The surface that this nanobody covers on its target, a tail terminator protein, is formed mainly by helical segments near the start of the chain and the long loop that follows them. All the structures and effects described here come from a computational model, so they are plausible predictions that no measurement has verified.

Target sequence: MSARHFIYGSMVEDSELLELVGELNPRIFAKKTMTSSKEIHPFIVYKLGNETLEVANEEWEASRQFFQIWVHDYHDSDTGDYETIDKVIERLRKIFYLKNSKEEGVWITNWVETSQDLNDDTLNTLFKYVRFQLIRRAQ

Starting nanobody: QVQLQESGGGLVQPGGSLRLSCAASGSLENVFQLGWYRQAPGKQRELVAAIRSSGRTAYADSVKGRFTISRDNAKNTVYLQMNSLKPEDTAVYYCTARDYEIESDYWGQGTQVTVSS

The two are predicted to dock like this:
């Protein structure tokens, strides 16, 4: 099982996250280009970084890989705020709090950073991102 | 890639039941969700039921309590049990498989369900 399977699976199996981003058709994307629309918010985009060697010996190897999750919410100048975004990020931090998985070979996840308040004028959204790392068995 | 074969559609009276089946085959390693869409004449397709690899299910509000999605992992077959059928359930029902790597659905050919007295 891959790191991507682990990251995506951890999110879509969490009922509290899905209450925020949709239960039947969760708004969690890796590659889709989003267009502006009130009806599809809040939404999540996630991306994996480079996988690099963490430790190796003659018997086994472990790798490190960062992953980053962007949380967008529709920006309406009269009603937009970061409250929903912060709820989503708080839930993501609980999902990936020192998480492990035997099936995917994930030993641990760690929170790395949470961004400041940001906005995207092209998508007409407010957003923040959270970054994690995972350490997993390479072979 | 992924092939989906549906069966079980037909004509049924209001209040009746029908069970749809969908056999999935091909490259299934990236398929995280199997589900059923429907499309009534003149309407957009809507996702009515989904089952995830974990066995977790989800339903549209319009079918909750009446439809049940289930999966036989040994046969890679997904079922939609439709009870208490109403005329507004009349539609072409499509089996779908969602691949999380390409973020796209594979689709079956569809099976007609008609609820009429």
């Amino acid at each position: 099982m891959s790191a991507r399977h682990f990251i995506y699976g951890s999110m879509v199996e969490d009922s509290e996250l899905l209450e925020l981003v949709g239960e039947l058709n969760p708004r969690i994307f890796a590659k889709k280009t989003m267009t502006s629309s009130k009806e599809i918010h809040p939404f999540i985009v996630y991306k994996l970084g480079n996988e690099t060697l963490e430790v190796a010996n003659e018997e086994w190897e472990a790798s490190r890989q960062f992953f980053q999750i962007w949380v967008h919410d529709y920006h309406d100048s009269d009603t937009g705020d970061y409250e929903t975004i912060d709820k989503v990020i708080e839930r993501l931090r609980k999902i990936f709090y020192l998480k492990n998985s035997k099936e995917e070979g994930v030993w641990i996840t760690n929170w790395v950073e949470t961004s400041q308040d940001l906005n995207d004028d092209t998508l007409n959204t407010l957003f923040k991102y959270v970054r994690f790392q995972l350490i997993r068995r390479a072979q | 890639q992924v092939q989906l074969q549906e069966s079980g559609g037909g004509l049924v009276q209001p209040g009746g039941s029908l069970r749809l089946s969908c056999a999935a085959s091909g490259s299934l390693e990236n398929v995280f969700q199997l589900g059923w869409y429907r499309q009534a004449p003149g309407k957009q397709r809507e996702l009515v039921a989904a089952i995830r690899s974990s066995g977790r299910t989800a339903y549209a509000d319009s079918v909750k309590g009446r439809f049940t999605i289930s999966r036989d992992n040994a046969k890679n077959t997904v079922y939609l049990q439709m009870n208490s059928l109403k005329p507004e359930d009349t539609a072409v029902y499509y089996c779908t498989a969602r691949d999380y790597e390409i973020e796209s659905d594979y689709w079956g050919q569809g099976t007609q369900v008609t609820v009429s007295s």

Residues are numbered sequentially along each chain, without an antibody numbering scheme.

## Glu103 to asparagine

Does E103N raise, lower or preserve binding? It is predicted to lower it. In the binder's CDR3, Glu103 lies against target Phe29, Ala30 and Lys31 and hydrogen-bonds to the backbone from Ala30 to Lys32. Asparagine keeps only a contact with Ala30, perhaps because it is shorter and uncharged.

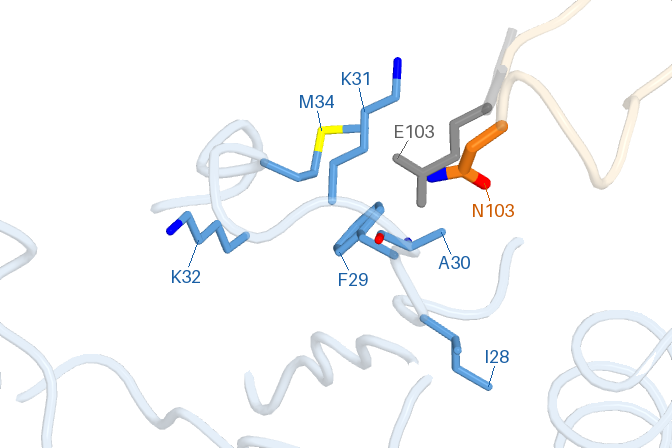
E103N is shown with the old side chain in gray, the new one in orange and target residues, including Phe29 to Lys32, in blue. In every panel, a dashed line is a polar contact in that particular model; some don't hold up in repeat predictions, and the text doesn't count them.

## Arg98 to leucine

What consequence does R98L have? Predicted binding becomes weaker. Arg98 in CDR3 hydrogen-bonds to target Asn25. Leucine's side chain cannot form that bond and only grazes target Tyr8.

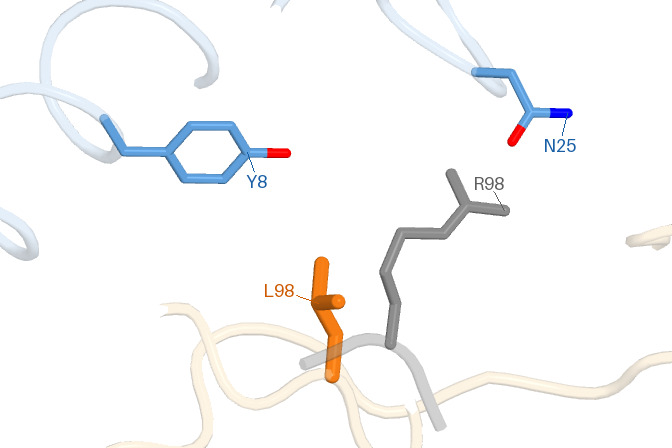
R98L is shown with target Tyr8 and Asn25.

## Tyr100 to arginine

Suppose Y100R is present: is this a poorer binder or a better one? A far poorer one, the model predicts. Tyr100 in CDR3 rests against target Arg4, His5 and Tyr8, whereas the variant cannot be placed reliably. A positive charge beside Arg4 may be the trouble.

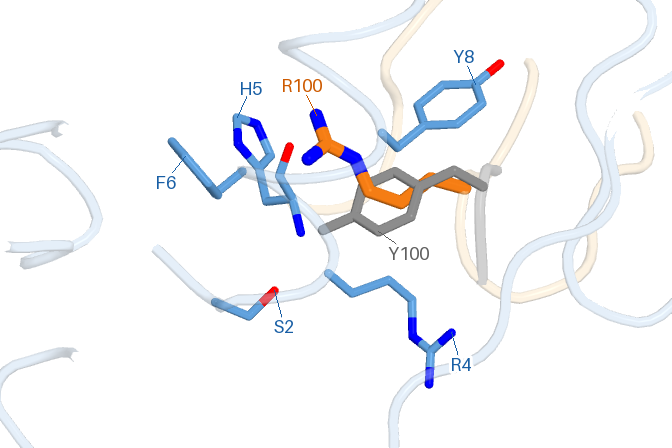
Y100R is overlaid on the running best's pose, near target Arg4, His5 and Tyr8.

## Glu103 to tyrosine

Can you tell whether binding gets worse or better with E103Y? Worse, by prediction. Tyrosine loses glutamate's hydrogen bonds to the target loop and scarcely reaches Ala30. A bulky ring seems a poor substitute for a carboxylate that can accept bonds from backbone amides.

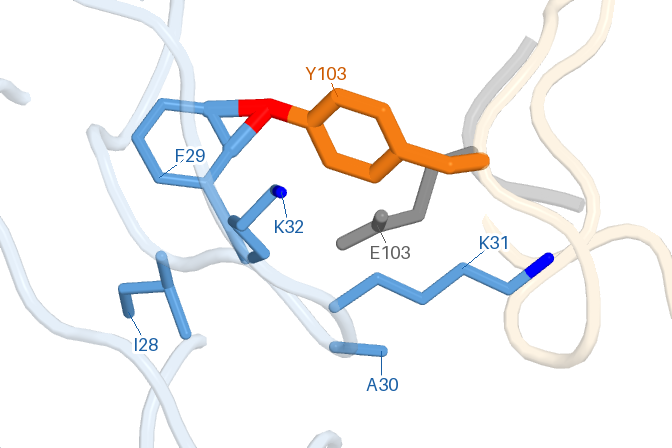
E103Y is shown beside target Ile28 to Lys32.

## Tyr100 to leucine

What does Y100L do to binding? It leaves predicted binding about unchanged. Leucine retains target His5 and Tyr8 but gives up Arg4. Elsewhere, binder Arg56 gains a hydrogen bond to target Ser15, and binder Glu103 loses contact with target Phe29. A hydrophobic side chain appears sufficient here, but the running best keeps tyrosine.

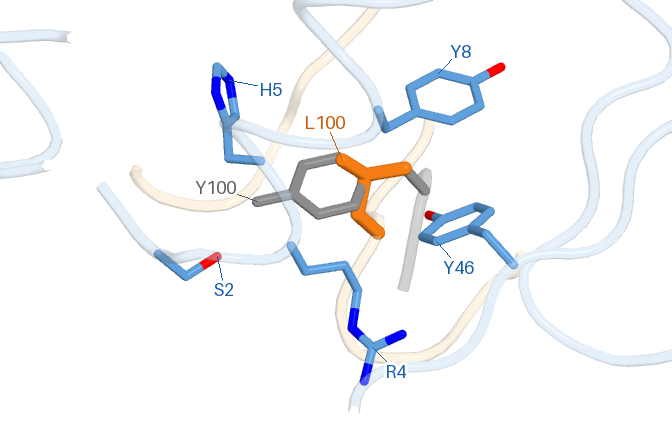
Y100L is shown with target Arg4, His5, Tyr8 and Tyr46.

## Ala58 to phenylalanine

Is binding raised, lowered or preserved by A58F? It is greatly lowered in the model. Ala58 in CDR2 sits against target Leu24, and with phenylalanine no dependable bound arrangement emerges. There is probably too little room for the ring.

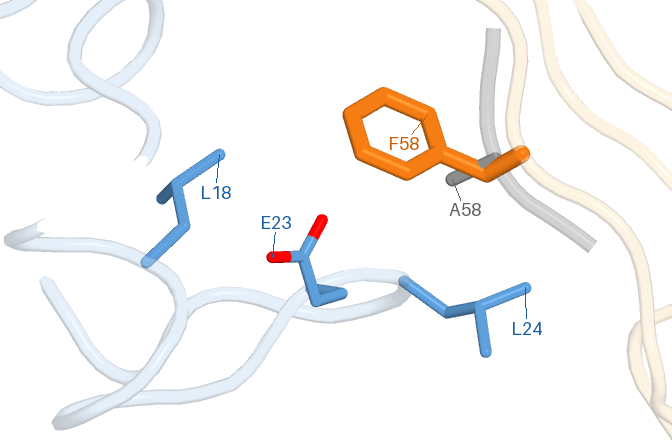
A58F is shown near target Leu18, Glu23 and Leu24.

## Arg98 to lysine

What follows for binding from R98K? It is expected to weaken. Lysine brushes target Asn25 without arginine's hydrogen bond. Binder Phe32 also loses target Gly9 and Val12, and binder Tyr100 loses target Arg4. Positive charge alone seems insufficient, so arginine's reach and branched tip may matter.

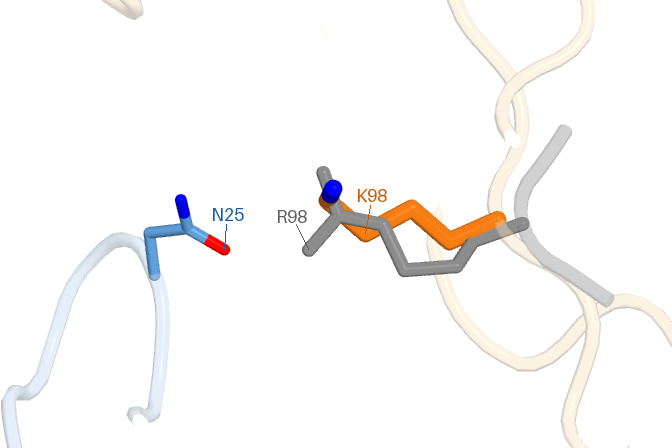
R98K is shown beside target Asn25.

## Arg98 to glutamate

Suppose the nanobody carries R98E: does it become a poorer binder or a better one? A much poorer one, by prediction. Arginine bonds to target Asn25, while the glutamate variant has no trustworthy placement. Reversing the charge and removing a hydrogen-bond donor may both contribute.

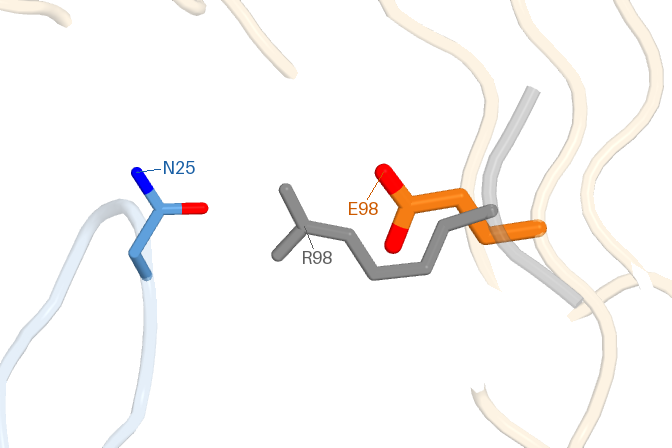
R98E is shown with target Asn25.

## Ser54 to aspartate

Would you say binding gets worse or better with S54D? Far worse, as computed. Ser54 in CDR2 hydrogen-bonds to target Glu13, but the variant's position on the target is uncertain. Aspartate would put one negative charge beside another, making repulsion a likely cause.

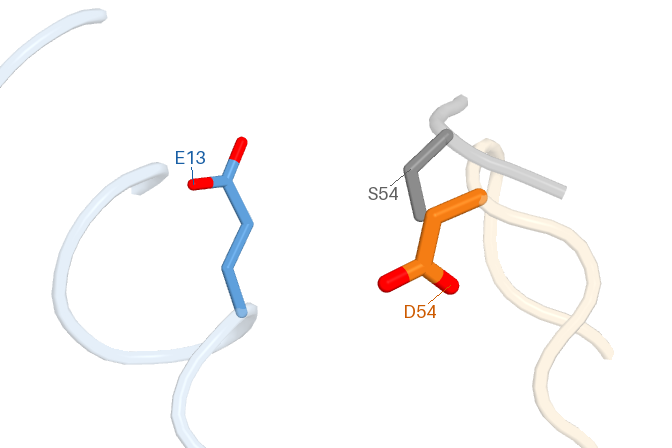
S54D is shown beside target Glu13.

## Tyr59 to phenylalanine

How does Y59F affect binding? Modelled binding stays about the same. Either ring at this CDR2 position only skims target Leu24, so the hydroxyl seems to contribute little. The replacement is not kept.

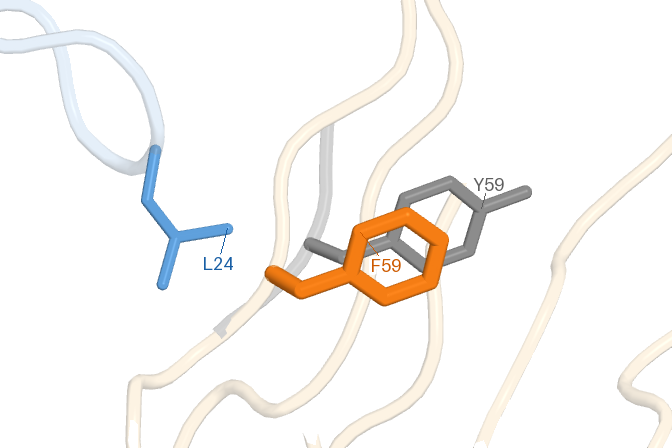
Y59F is shown near target Leu24.

## Arg52 to proline

Does R52P raise, lower or preserve binding? It sharply lowers predicted binding. Arg52 in CDR2 hydrogen-bonds to the backbone of target Glu23 and Leu24 and leans on Pro26. The variant yields no convincing complex, plausibly because proline cannot supply those bonds and may distort CDR2.

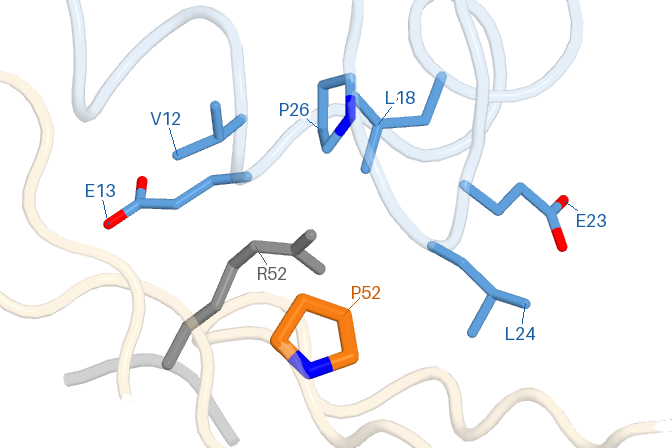
R52P is shown with target Leu18, Glu23, Leu24 and Pro26.

## Arg56 to threonine

What consequence does R56T have? Predicted binding becomes stronger. Arg56 in CDR2 only grazes target Val12, Glu13 and Ser15, and threonine makes no lasting contact. However, binder Arg52 now meets target Leu18, and the backbone of binder Ser54 bonds to Glu13. Removing a long side chain may let its neighbours settle closer. This variant becomes the running best.

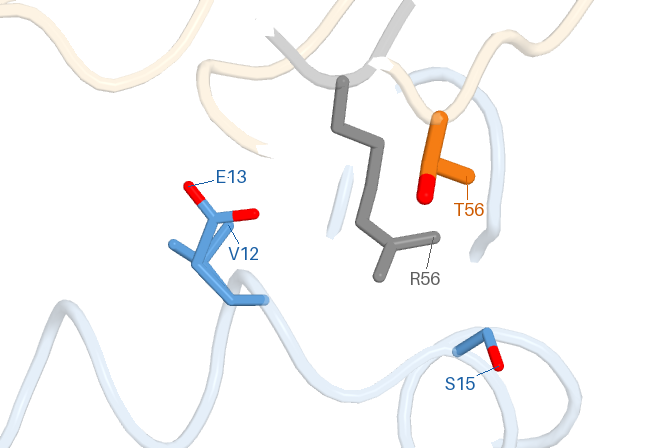
R56T is shown near target Val12, Glu13 and Ser15.

## Glu103 to valine

Suppose E103V is added: is the binder poorer or better? Far poorer, the model predicts. Glutamate's bonds to the backbone of target Ala30 and Lys31 give way to a faint touch on Thr33. Binder Glu101 loses its bond to Lys31, and both contacts gained with R56T disappear, although binder Tyr100 gains a bond to target Ser2. Nonpolar valine apparently cannot hold the target loop.

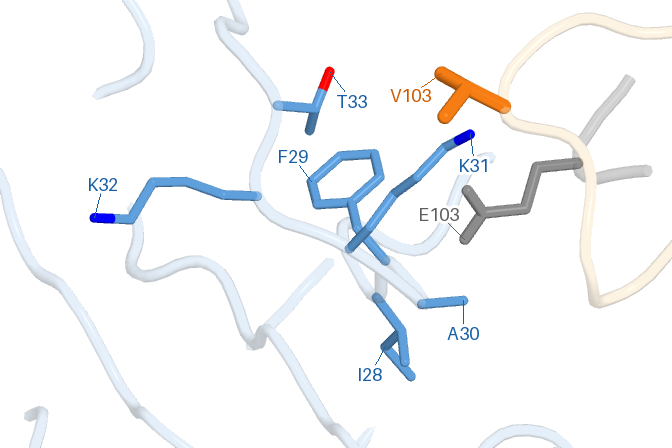
E103V is shown beside target Ile28 to Thr33.

## Thr56 to serine

Can you tell whether binding gets worse or better with T56S? Neither, by prediction. Serine lightly touches target Glu13 where threonine has no stable contact, and binder Glu101 regains the starting design's salt bridge to target Arg4. Either small residue seems acceptable, and threonine stays.

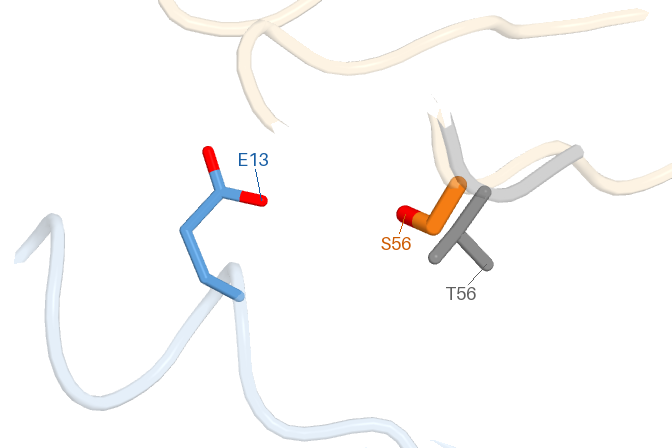
T56S is shown with target Glu13.

## Phe32 to isoleucine

What does F32I do to binding? It impairs modelled binding. Phe32 in CDR1 covers target His5, Tyr8, Gly9 and Val12, while isoleucine reaches only Tyr8. Binder Arg52 loses target Leu18 and binder Ser54 its bonds to target Glu13, though binder Tyr100 gains one to target Ser2. The flat ring probably fills the space that glycine leaves on the helix.

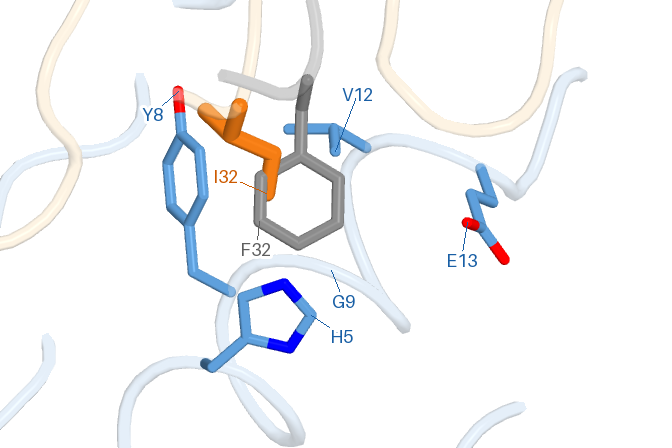
F32I is shown against target His5, Tyr8, Gly9 and Val12.

## Phe32 to valine

Is binding raised, lowered or preserved by F32V? It is predicted to fall steeply. Of the ring's partners, valine too keeps only target Tyr8. Binder Tyr100 again bonds to target Ser2, but the contacts gained with R56T vanish and binder Ala58 loses target Glu23. Being smaller than isoleucine, valine presumably leaves a wider gap.

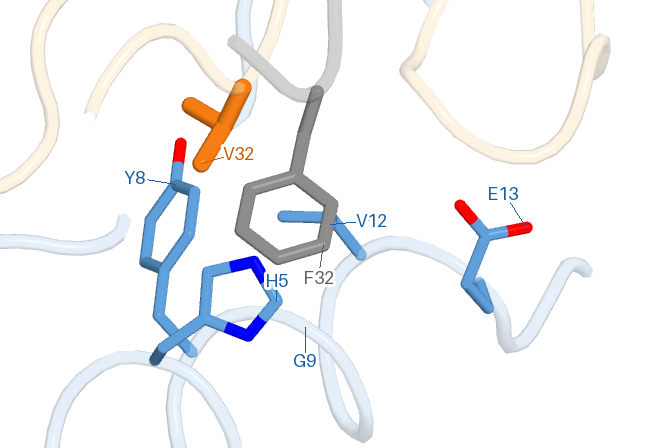
F32V is shown with target His5, Tyr8, Gly9 and Val12.

## Ser53 to arginine

What follows for binding from S53R? It is expected to strengthen. Ser53 in CDR2 hardly reaches target Glu13, whereas Arg53 hydrogen-bonds to it through the binder's backbone. Attraction between opposite charges may help, though the contacts do not establish the side chain's role. The replacement joins R56T in the running best.

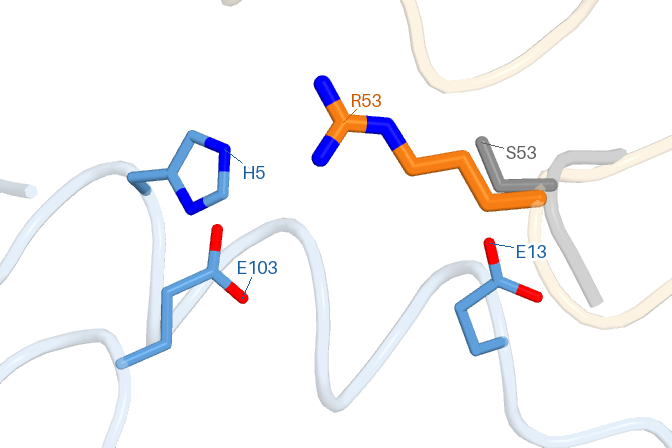
S53R is shown with His5, Glu13 and Glu103 of the target.

## Tyr100 to asparagine

Suppose Y100N is present: does the binder become poorer or better? Poorer, as computed. In the running best, Tyr100 contacts target Arg4, His5 and Tyr8 and bonds to the His5 backbone. Asparagine retains only Tyr8, probably offering less nonpolar surface than this helix needs.

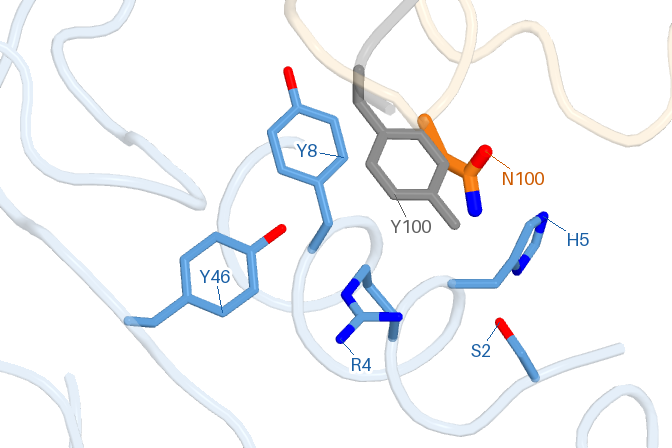
Y100N is shown near target Arg4, His5 and Tyr8.

## The resulting design

The best design overall is S53R/R56T, with a confidently modelled interface and predicted binding far better than at the start.

Final sequence: QVQLQESGGGLVQPGGSLRLSCAASGSLENVFQLGWYRQAPGKQRELVAAIRRSGTTAYADSVKGRFTISRDNAKNTVYLQMNSLKPEDTAVYYCTARDYEIESDYWGQGTQVTVSS

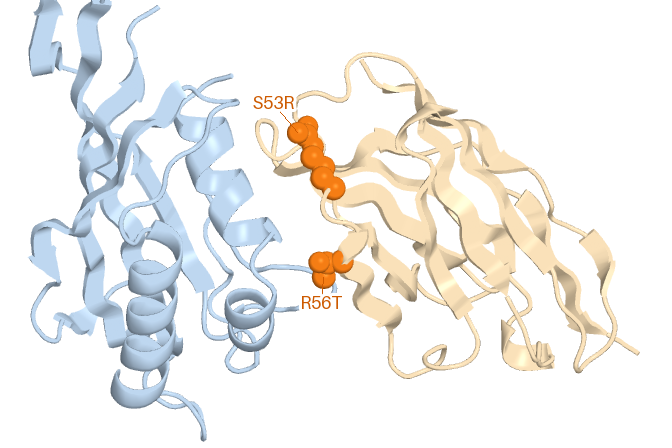
The whole complex is shown with the target in pale blue, the binder in pale orange and the S53R/R56T side chains as orange spheres.

What does this target want from a binder? Against the target helix from Arg4 to Val12, the predictions favor a broad aromatic ring at binder position 32 and a sizeable hydrophobic residue, tyrosine or leucine, at 100. Along the target loop they favor long hydrogen-bonding side chains: binder Arg52 for the backbone around Glu23, binder Arg98 for Asn25, and binder Glu103 for the backbone from Ala30 to Lys32. Near target Glu13, they favor a CDR2 with Arg53, Ser54 and a small residue at 56, while alanine at binder position 58 suits target Leu24.

The same predictions argue against short branched side chains at binder position 32, proline at 52, negative charge at 54 or 98, bulk at 58, and arginine or asparagine at 100. They also discourage replacing Arg98 or Glu103 of the binder, where even the polar substitutes tried lose the hydrogen bonds.